Scientist: The site I am asking about includes the only tryptophan in the target, a bacterial protein called L factor. The binder is a nanobody, numbered sequentially rather than by an antibody scheme.

Target: MLKNALATLAQAQEESLGDNKPADDLLNLEGLDRDMAFKLAARGVCTLEDLADQGIDDLADIEGLTDEKAGELIMAARNICWFGDEA

Starting nanobody: QVQLVESGGGLVQAGGSLRLSCAASGSLSSNPEMGWYRQAPGKQRELVAAIWSNGFILYADSVKGRFTLSRDNAKNTVYLQMNSLKPEDTAVYYCNVYDGRPYWGQGTQVTVSS

Folding the sequences together gives this model.
């Protein structure tokens, strides 16, 4: 019952993006709206670990994303990935 | 094989200034990300300032206007000029270099007395 609901949700998100969909940890990042999370996933940046590995230049051509905001998002992801214990 | 050499920490009176230095050497790209984090007792390590490969500099709100990050590309060295120091700036300051993975210095103590 829960597994079926989760599988259905995952299928719908996958069909919307093909194979590039944002993971739950990325979707839950404070300061990152859902539309931007999907733009990141479309480039293969699907998890917080993926985002933490980016540089500002890697994100420079994403519409609506300034260097300041990109840097803030990358650093927020790094704060979790490097110093946090959350899964 | 990356080595970070930090210097410049110490004890200073409130209102004073310190300049931290971090020289990076080893197998690094030509323009790695560099910066400083700090950790006060009982608190989580936090970003102070970072310079990205394109030259953009991000500062923590708590230090804007007082701290200045700069980089000497010829020496792969980053500097943190800390002015108008406050007791709340007391922390261990860690140099950070990111080049595919994070590299950390050993930390240098900065203590600001009132």
């Amino acid at each position: 019952m829960l597994k079926n609901a989760l599988a259905t949700l995952a299928q719908a998100q996958e069909e919307s993006l093909g194979d590039n969909k944002p993971a739950d940890d990325l979707l839950n990042l404070e300061g990152l709206d859902r539309d931007m999370a999907f733009k990141l996933a479309a480039r293969g940046v699907c998890t917080l670990e993926d985002l933490a590995d980016q540089g500002i230049d890697d994100l420079a051509d994403i519409e609506g994303l300034t260097d300041e905001k990109a840097g803030e998002l990358i650093m927020a992801a790094r704060n979790i990935c490097w110093f946090g214990d959350e899964a | 094989q990356v080595q970070l050499v930090e210097s410049g920490g110490g004890l200073v009176q409130a209102g004073g200034s310190l300049r931290l230095s971090c020289a990076a050497s080893g197998s690094l790209s030509s323009n790695p990300e560099m910066g400083w984090y700090r950790q006060a007792p009982g608190k989580q390590r936090e970003l102070v300032a970072a310079i990205w490969s394109n030259g953009f500099i991000l500062y923590a709100d708590s230090v804007k206007g007082r701290f200045t990050l700069s980089r000497d590309n010829a020496k792969n060295t980053v500097y943190l000029q800390m002015n108008s120091l406050k007791p709340e700036d007391t922390a261990v300051y860690y140099c950070n270099v990111y080049d595919g993975r994070p590299y950390w210095g050993q930390g240098t103590q900065v203590t600001v007395s009132s």

How do the two meet?

Colleague: That tryptophan, the target's W82, lies beside F83 on a largely helical surface that also offers M75, R78 and several acidic residues. The nanobody covers the aromatic pair with framework and CDR3 residues, while CDR1 and CDR2 reach the rest. Every structure and every verdict on binding here is computed, not measured.

Scientist: What happens with F to R at position 56, in CDR2?

Colleague: Predicted binding is weaker. The binder's F56 lies against the target's I56, D67 and E68. Arginine forms a salt bridge with D67 but leaves the other two, so the charge pair probably fails to repay the lost ring contacts.

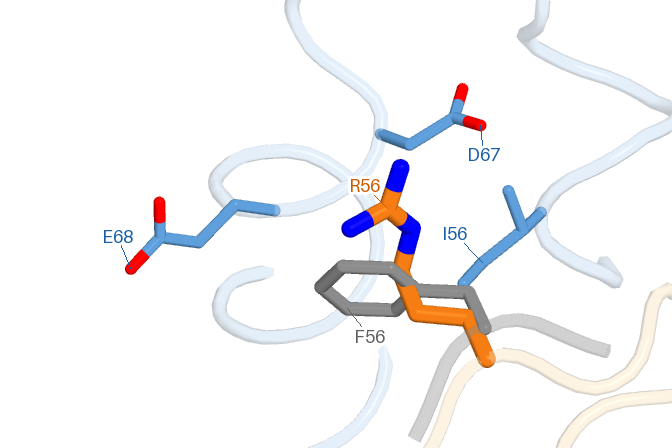
F to R at position 56 beside the target's I56, D67 and E68, with the old side chain gray, the new one orange and target residues blue. Each close-up shows one of several predicted models, with close polar atoms joined by dashes; the discussion ignores those that don't recur across predictions.

Scientist: And E to Q at position 33, in CDR1?

Colleague: This mutant has reduced predicted binding. The binder's E33 makes a salt bridge with the target's R78, and glutamine keeps only a hydrogen bond. The neutral amide seems a poorer partner for arginine, even though the binder's S53 gains a hydrogen bond to the target's D57.

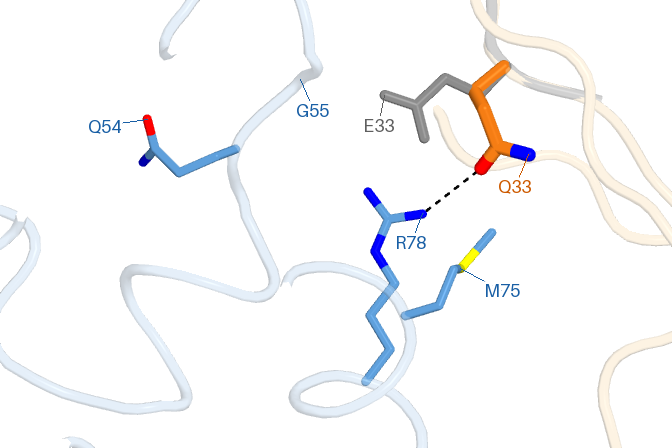
E to Q at position 33, with the target's M75 and R78.

Scientist: What about Y to S at position 98, in CDR3?

Colleague: Predicted binding is essentially unchanged. Tyrosine hydrogen-bonds to the target's D53 and rests against R78 and W82, whereas serine only grazes the latter two. Elsewhere, the binder's W52 loses some contact, but its Y37 reaches the target's M75 and its Q44 bonds to the backbone of N79, which may compensate. The starting design remains the incumbent, the one to beat.

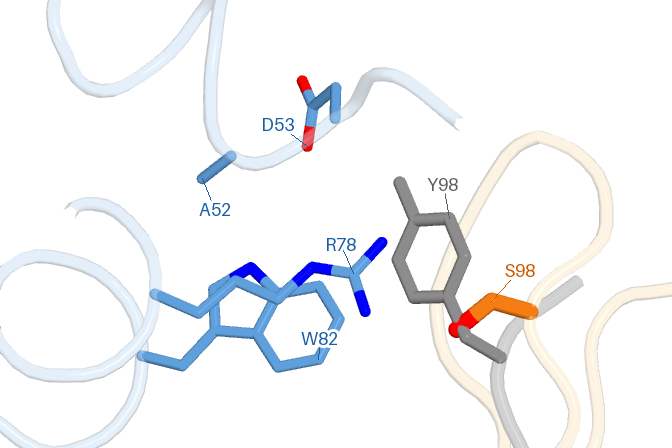
Y to S at position 98, near the target's D53, R78 and W82.

Scientist: Back in CDR2, how does N to L at position 54 fare?

Colleague: Predicted binding is much weaker. The binder's asparagine hydrogen-bonds to the target's D57 and D67. Leucine is similar in size but cannot donate a side-chain hydrogen bond, and merely leans on D57, probably leaving those carboxylates poorly satisfied.

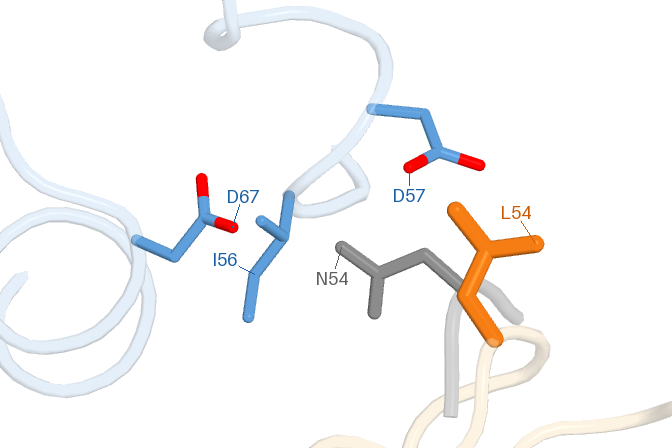
N to L at position 54, with the target's I56, D57 and D67.

Scientist: Suppose the substitution is Y to E at position 98.

Colleague: Then predicted binding is reduced. Like serine, glutamate gives up the bond to the target's D53 and only brushes R78 and W82, with similar gains elsewhere. Since serine is tolerated, the likely problem is a negative charge near D53.

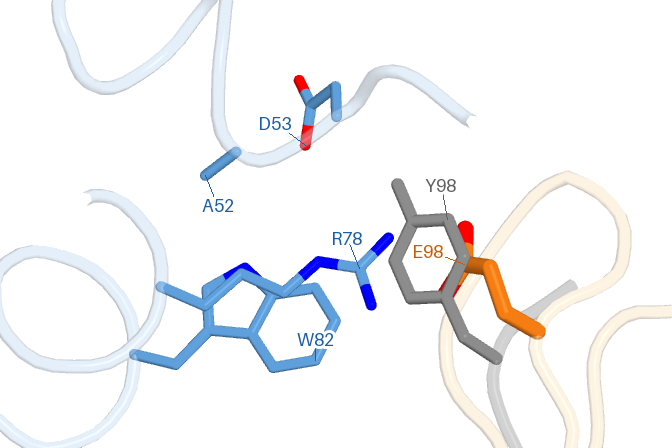
Y to E at position 98, near the target's D53, R78 and W82.

Scientist: What does E to L at position 33 do?

Colleague: It sharply reduces predicted binding. Leucine cannot make the salt bridge to the target's R78, and the complex has no reliable modelled arrangement, so I cannot say what it touches instead.

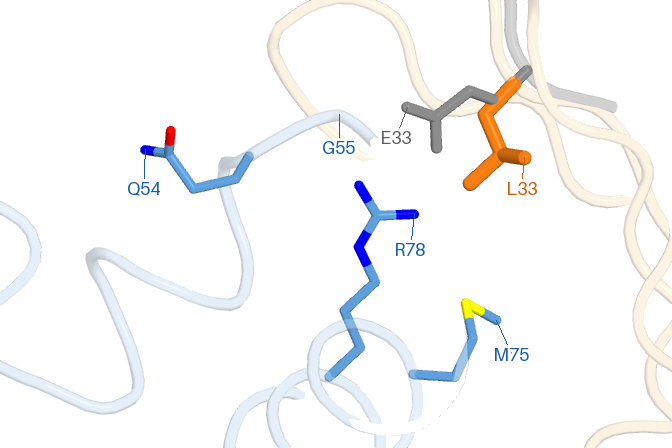
E to L at position 33, with the target's M75 and R78.

Scientist: How about N to R at position 54?

Colleague: Predicted binding is far weaker. Arginine replaces the hydrogen bonds to the target's D57 and D67 with salt bridges, but the binder's F56 loses contact with D67. Perhaps the long side chain disturbs its neighbour. Taken with leucine, this suggests that the spot favors something both compact and polar.

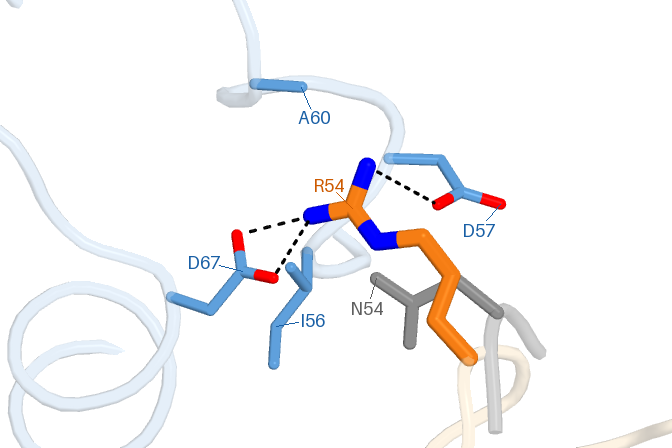
N to R at position 54, among the target's I56, D57, A60 and D67.

Scientist: Further along CDR2, what comes of L to K at position 58?

Colleague: Weaker predicted binding. The binder's leucine sits against the target's G71 and E72. Lysine keeps only the E72 contact and forms no salt bridge there, so it apparently gives up the fit against the helix for little return.

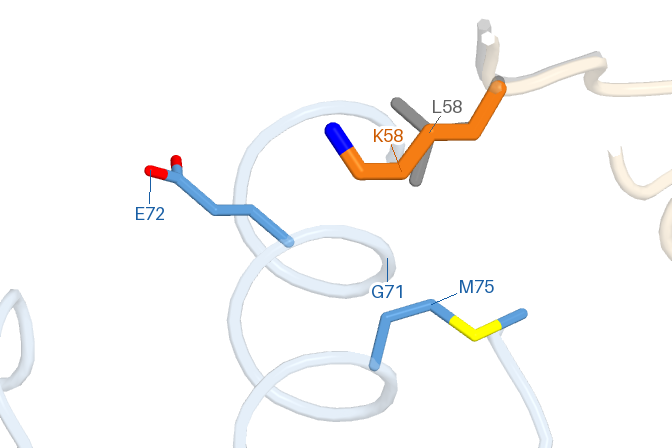
L to K at position 58, facing the target's G71, E72 and M75.

Scientist: And L to Y at position 58?

Colleague: Here predicted binding is greatly reduced. Tyrosine touches the target's E72 and M75 but leaves G71, and the binder's N54 loses its hydrogen bond to the target's D67. The ring may be too bulky to let CDR2 settle.

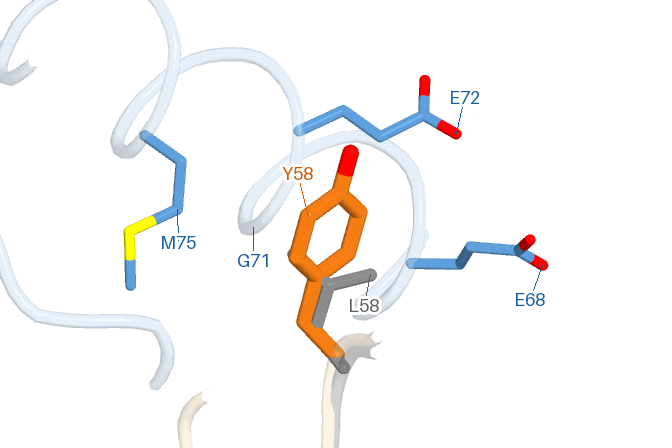
L to Y at position 58, with the target's E68, G71, E72 and M75.

Scientist: What is the result of W to D at position 52, also in CDR2?

Colleague: A large reduction in predicted binding. The binder's W52 spreads over the target's G55, I56, G71, I74, M75 and R78. Glycines have no side chain, which leaves room for a broad ring. Small, charged aspartate presumably cannot cover this mostly nonpolar patch, and no dependable arrangement emerges for the mutant.

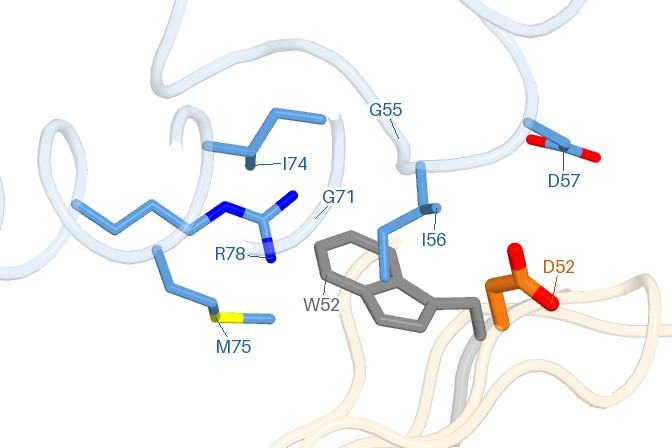
W to D at position 52, amid the target's G55, I56, G71, I74, M75 and R78.

Scientist: In CDR3, what about P to Y at position 102?

Colleague: Predicted binding becomes much weaker. Both residues contact the target's W82, but with tyrosine the binder's Q44 loses the target's F83, and its N54 loses the bond to D67. Replacing a compact, rigid proline may shift how the whole nanobody sits.

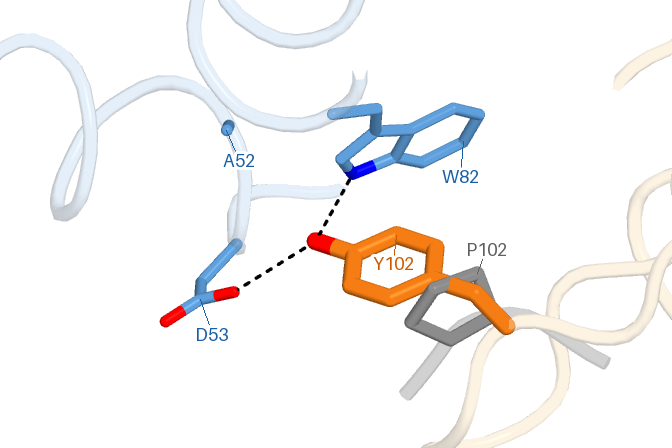
P to Y at position 102, near the target's A52, D53 and W82.

Scientist: How does E to Y at position 33 compare with the incumbent?

Colleague: Its predicted binding is far weaker. The salt bridge to the target's R78 disappears, and the new tyrosine lies against M75, as does the binder's Y37. Those added contacts do not appear to make up for the change.

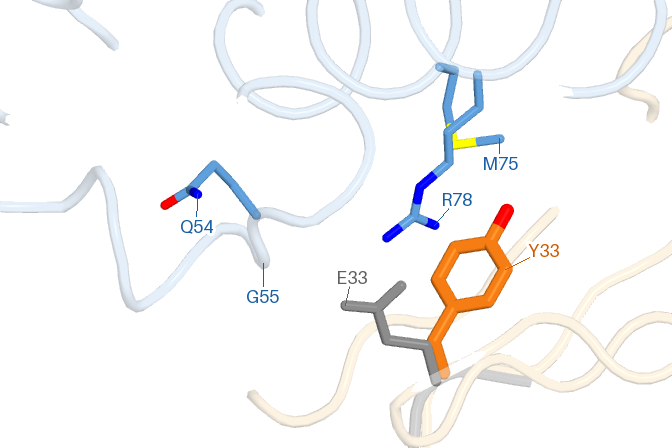
E to Y at position 33, with the target's M75 and R78.

Scientist: What happens with L to N at position 58?

Colleague: Predicted binding is improved, and this mutant becomes the incumbent. Asparagine keeps the contact with the target's G71, gives up E72 and hydrogen-bonds to the backbone of E68. The binder's Y37 also reaches the target's W82. A compact polar side chain seems to suit this stretch of helix.

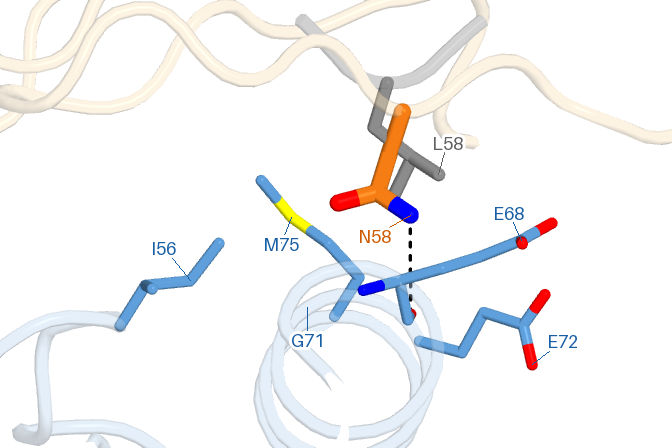
L to N at position 58, facing the target's E68, G71 and E72.

Scientist: With N58 carried forward, what does E to P at position 33 do?

Colleague: Predicted binding is reduced relative to the new incumbent. Proline makes no lasting contact with the target, so the likely cost is losing the salt bridge to R78 with nothing in exchange.

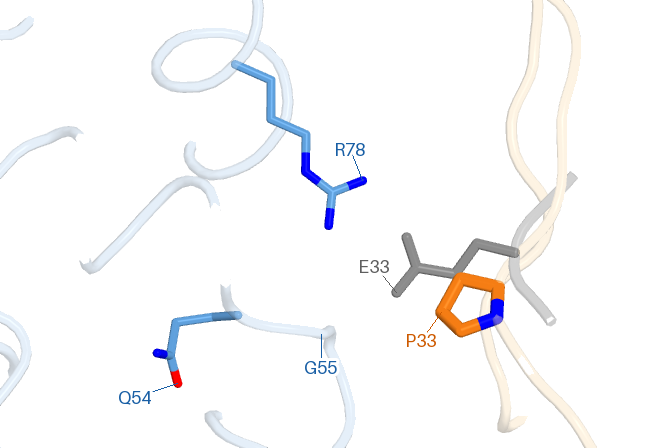
E to P at position 33, with the target's Q54, G55 and R78.

Scientist: And E to F at position 33?

Colleague: Predicted binding stays about level, so the incumbent stands. Phenylalanine trades the salt bridge for contact with the target's M75. The binder's S53 gains a hydrogen bond to the target's D57, and its N54 settles against I56 and D57, which may balance the loss. The bridge is therefore replaceable in this setting. The contacts do not clearly explain why tyrosine fares so differently, and that mutant also has L58 rather than N58.

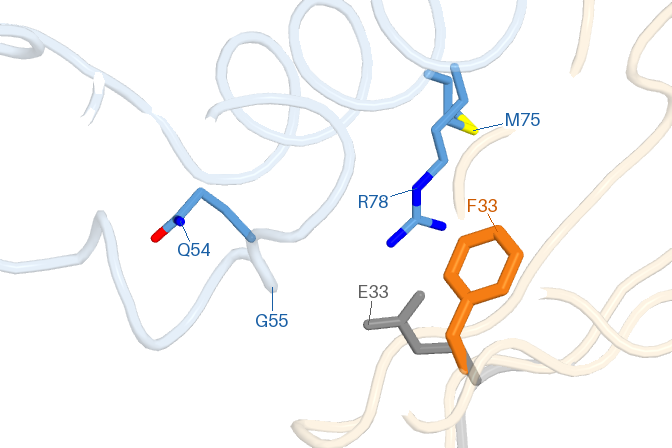
E to F at position 33, with the target's M75 and R78.

Scientist: What about N to T at position 58?

Colleague: Predicted binding is stronger, making this the incumbent. Threonine drops the hydrogen bond to the backbone of the target's E68 and only skims G71 and M75, while the binder's K64 loses a salt bridge to E68. These contacts do not explain the gain. Possibly a small polar residue helps by staying out of the way, with no need for that backbone bond.

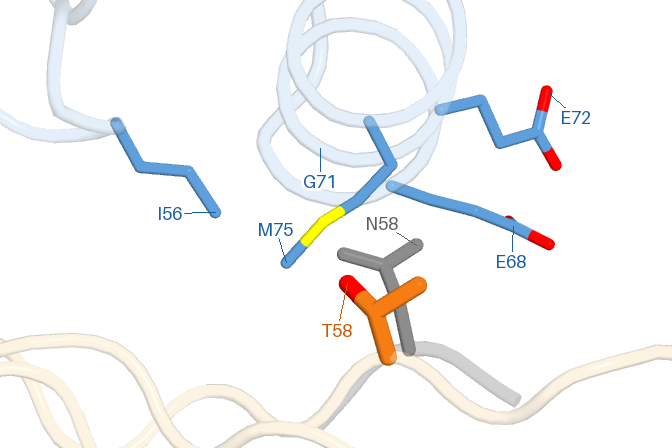
N to T at position 58, facing the target's E68, G71 and M75.

Scientist: Keeping T58, how does W to Y at position 52 fare?

Colleague: Predicted binding is greatly reduced. Tryptophan covers the target's patch around I56, G71 and M75, whereas the tyrosine mutant yields no trustworthy arrangement. Being aromatic seems insufficient, and the larger double ring is probably what fits.

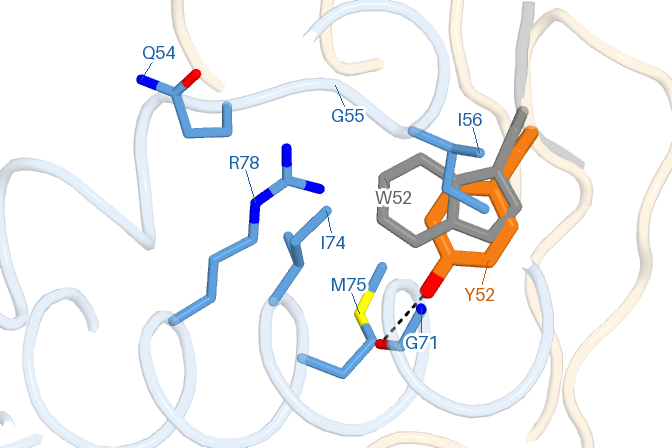
W to Y at position 52, amid the target's G55, I56, G71, I74, M75 and R78.

Scientist: Which design is best overall?

Colleague: The one whose only difference from the start is L to T at position 58, reached by way of asparagine. Its predicted binding is stronger than the starting design's, and its interface is modelled with confidence.

Final nanobody: QVQLVESGGGLVQAGGSLRLSCAASGSLSSNPEMGWYRQAPGKQRELVAAIWSNGFITYADSVKGRFTLSRDNAKNTVYLQMNSLKPEDTAVYYCNVYDGRPYWGQGTQVTVSS

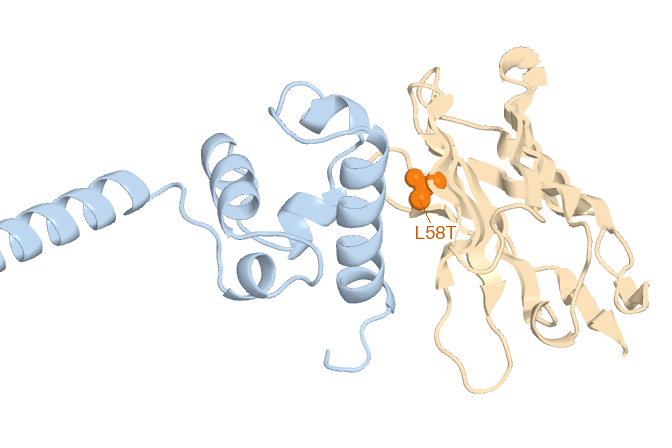
The final complex, with the target pale blue, the binder pale orange and the changed side chain as orange spheres.

Scientist: So what does this target want from a binder?

Colleague: In CDR2, the predictions favor tryptophan at binder position 52 over the target's glycine-lined nonpolar patch, asparagine at 54 bonding to the target's D67, and phenylalanine at 56 against its I56, D67 and E68. At binder position 58 they favor a small, neutral polar residue, with threonine best among those tried. Glutamate at 33 pairs with the target's R78, although phenylalanine does about as well alongside N58.

The target's W82 and F83 are covered by the binder's P102 and its framework residues Y37, Q44, R45 and W104, while its L47 meets the target's M75. Those framework positions are untested. Binder position 98 accepts either tyrosine or serine.

The predictions argue against shrinking position 52, putting leucine at 54, placing tyrosine at 58 or 102, or adding negative charge at 98. They also disfavor long, positively charged side chains at 54, 56 and 58, however acidic the nearby target surface looks.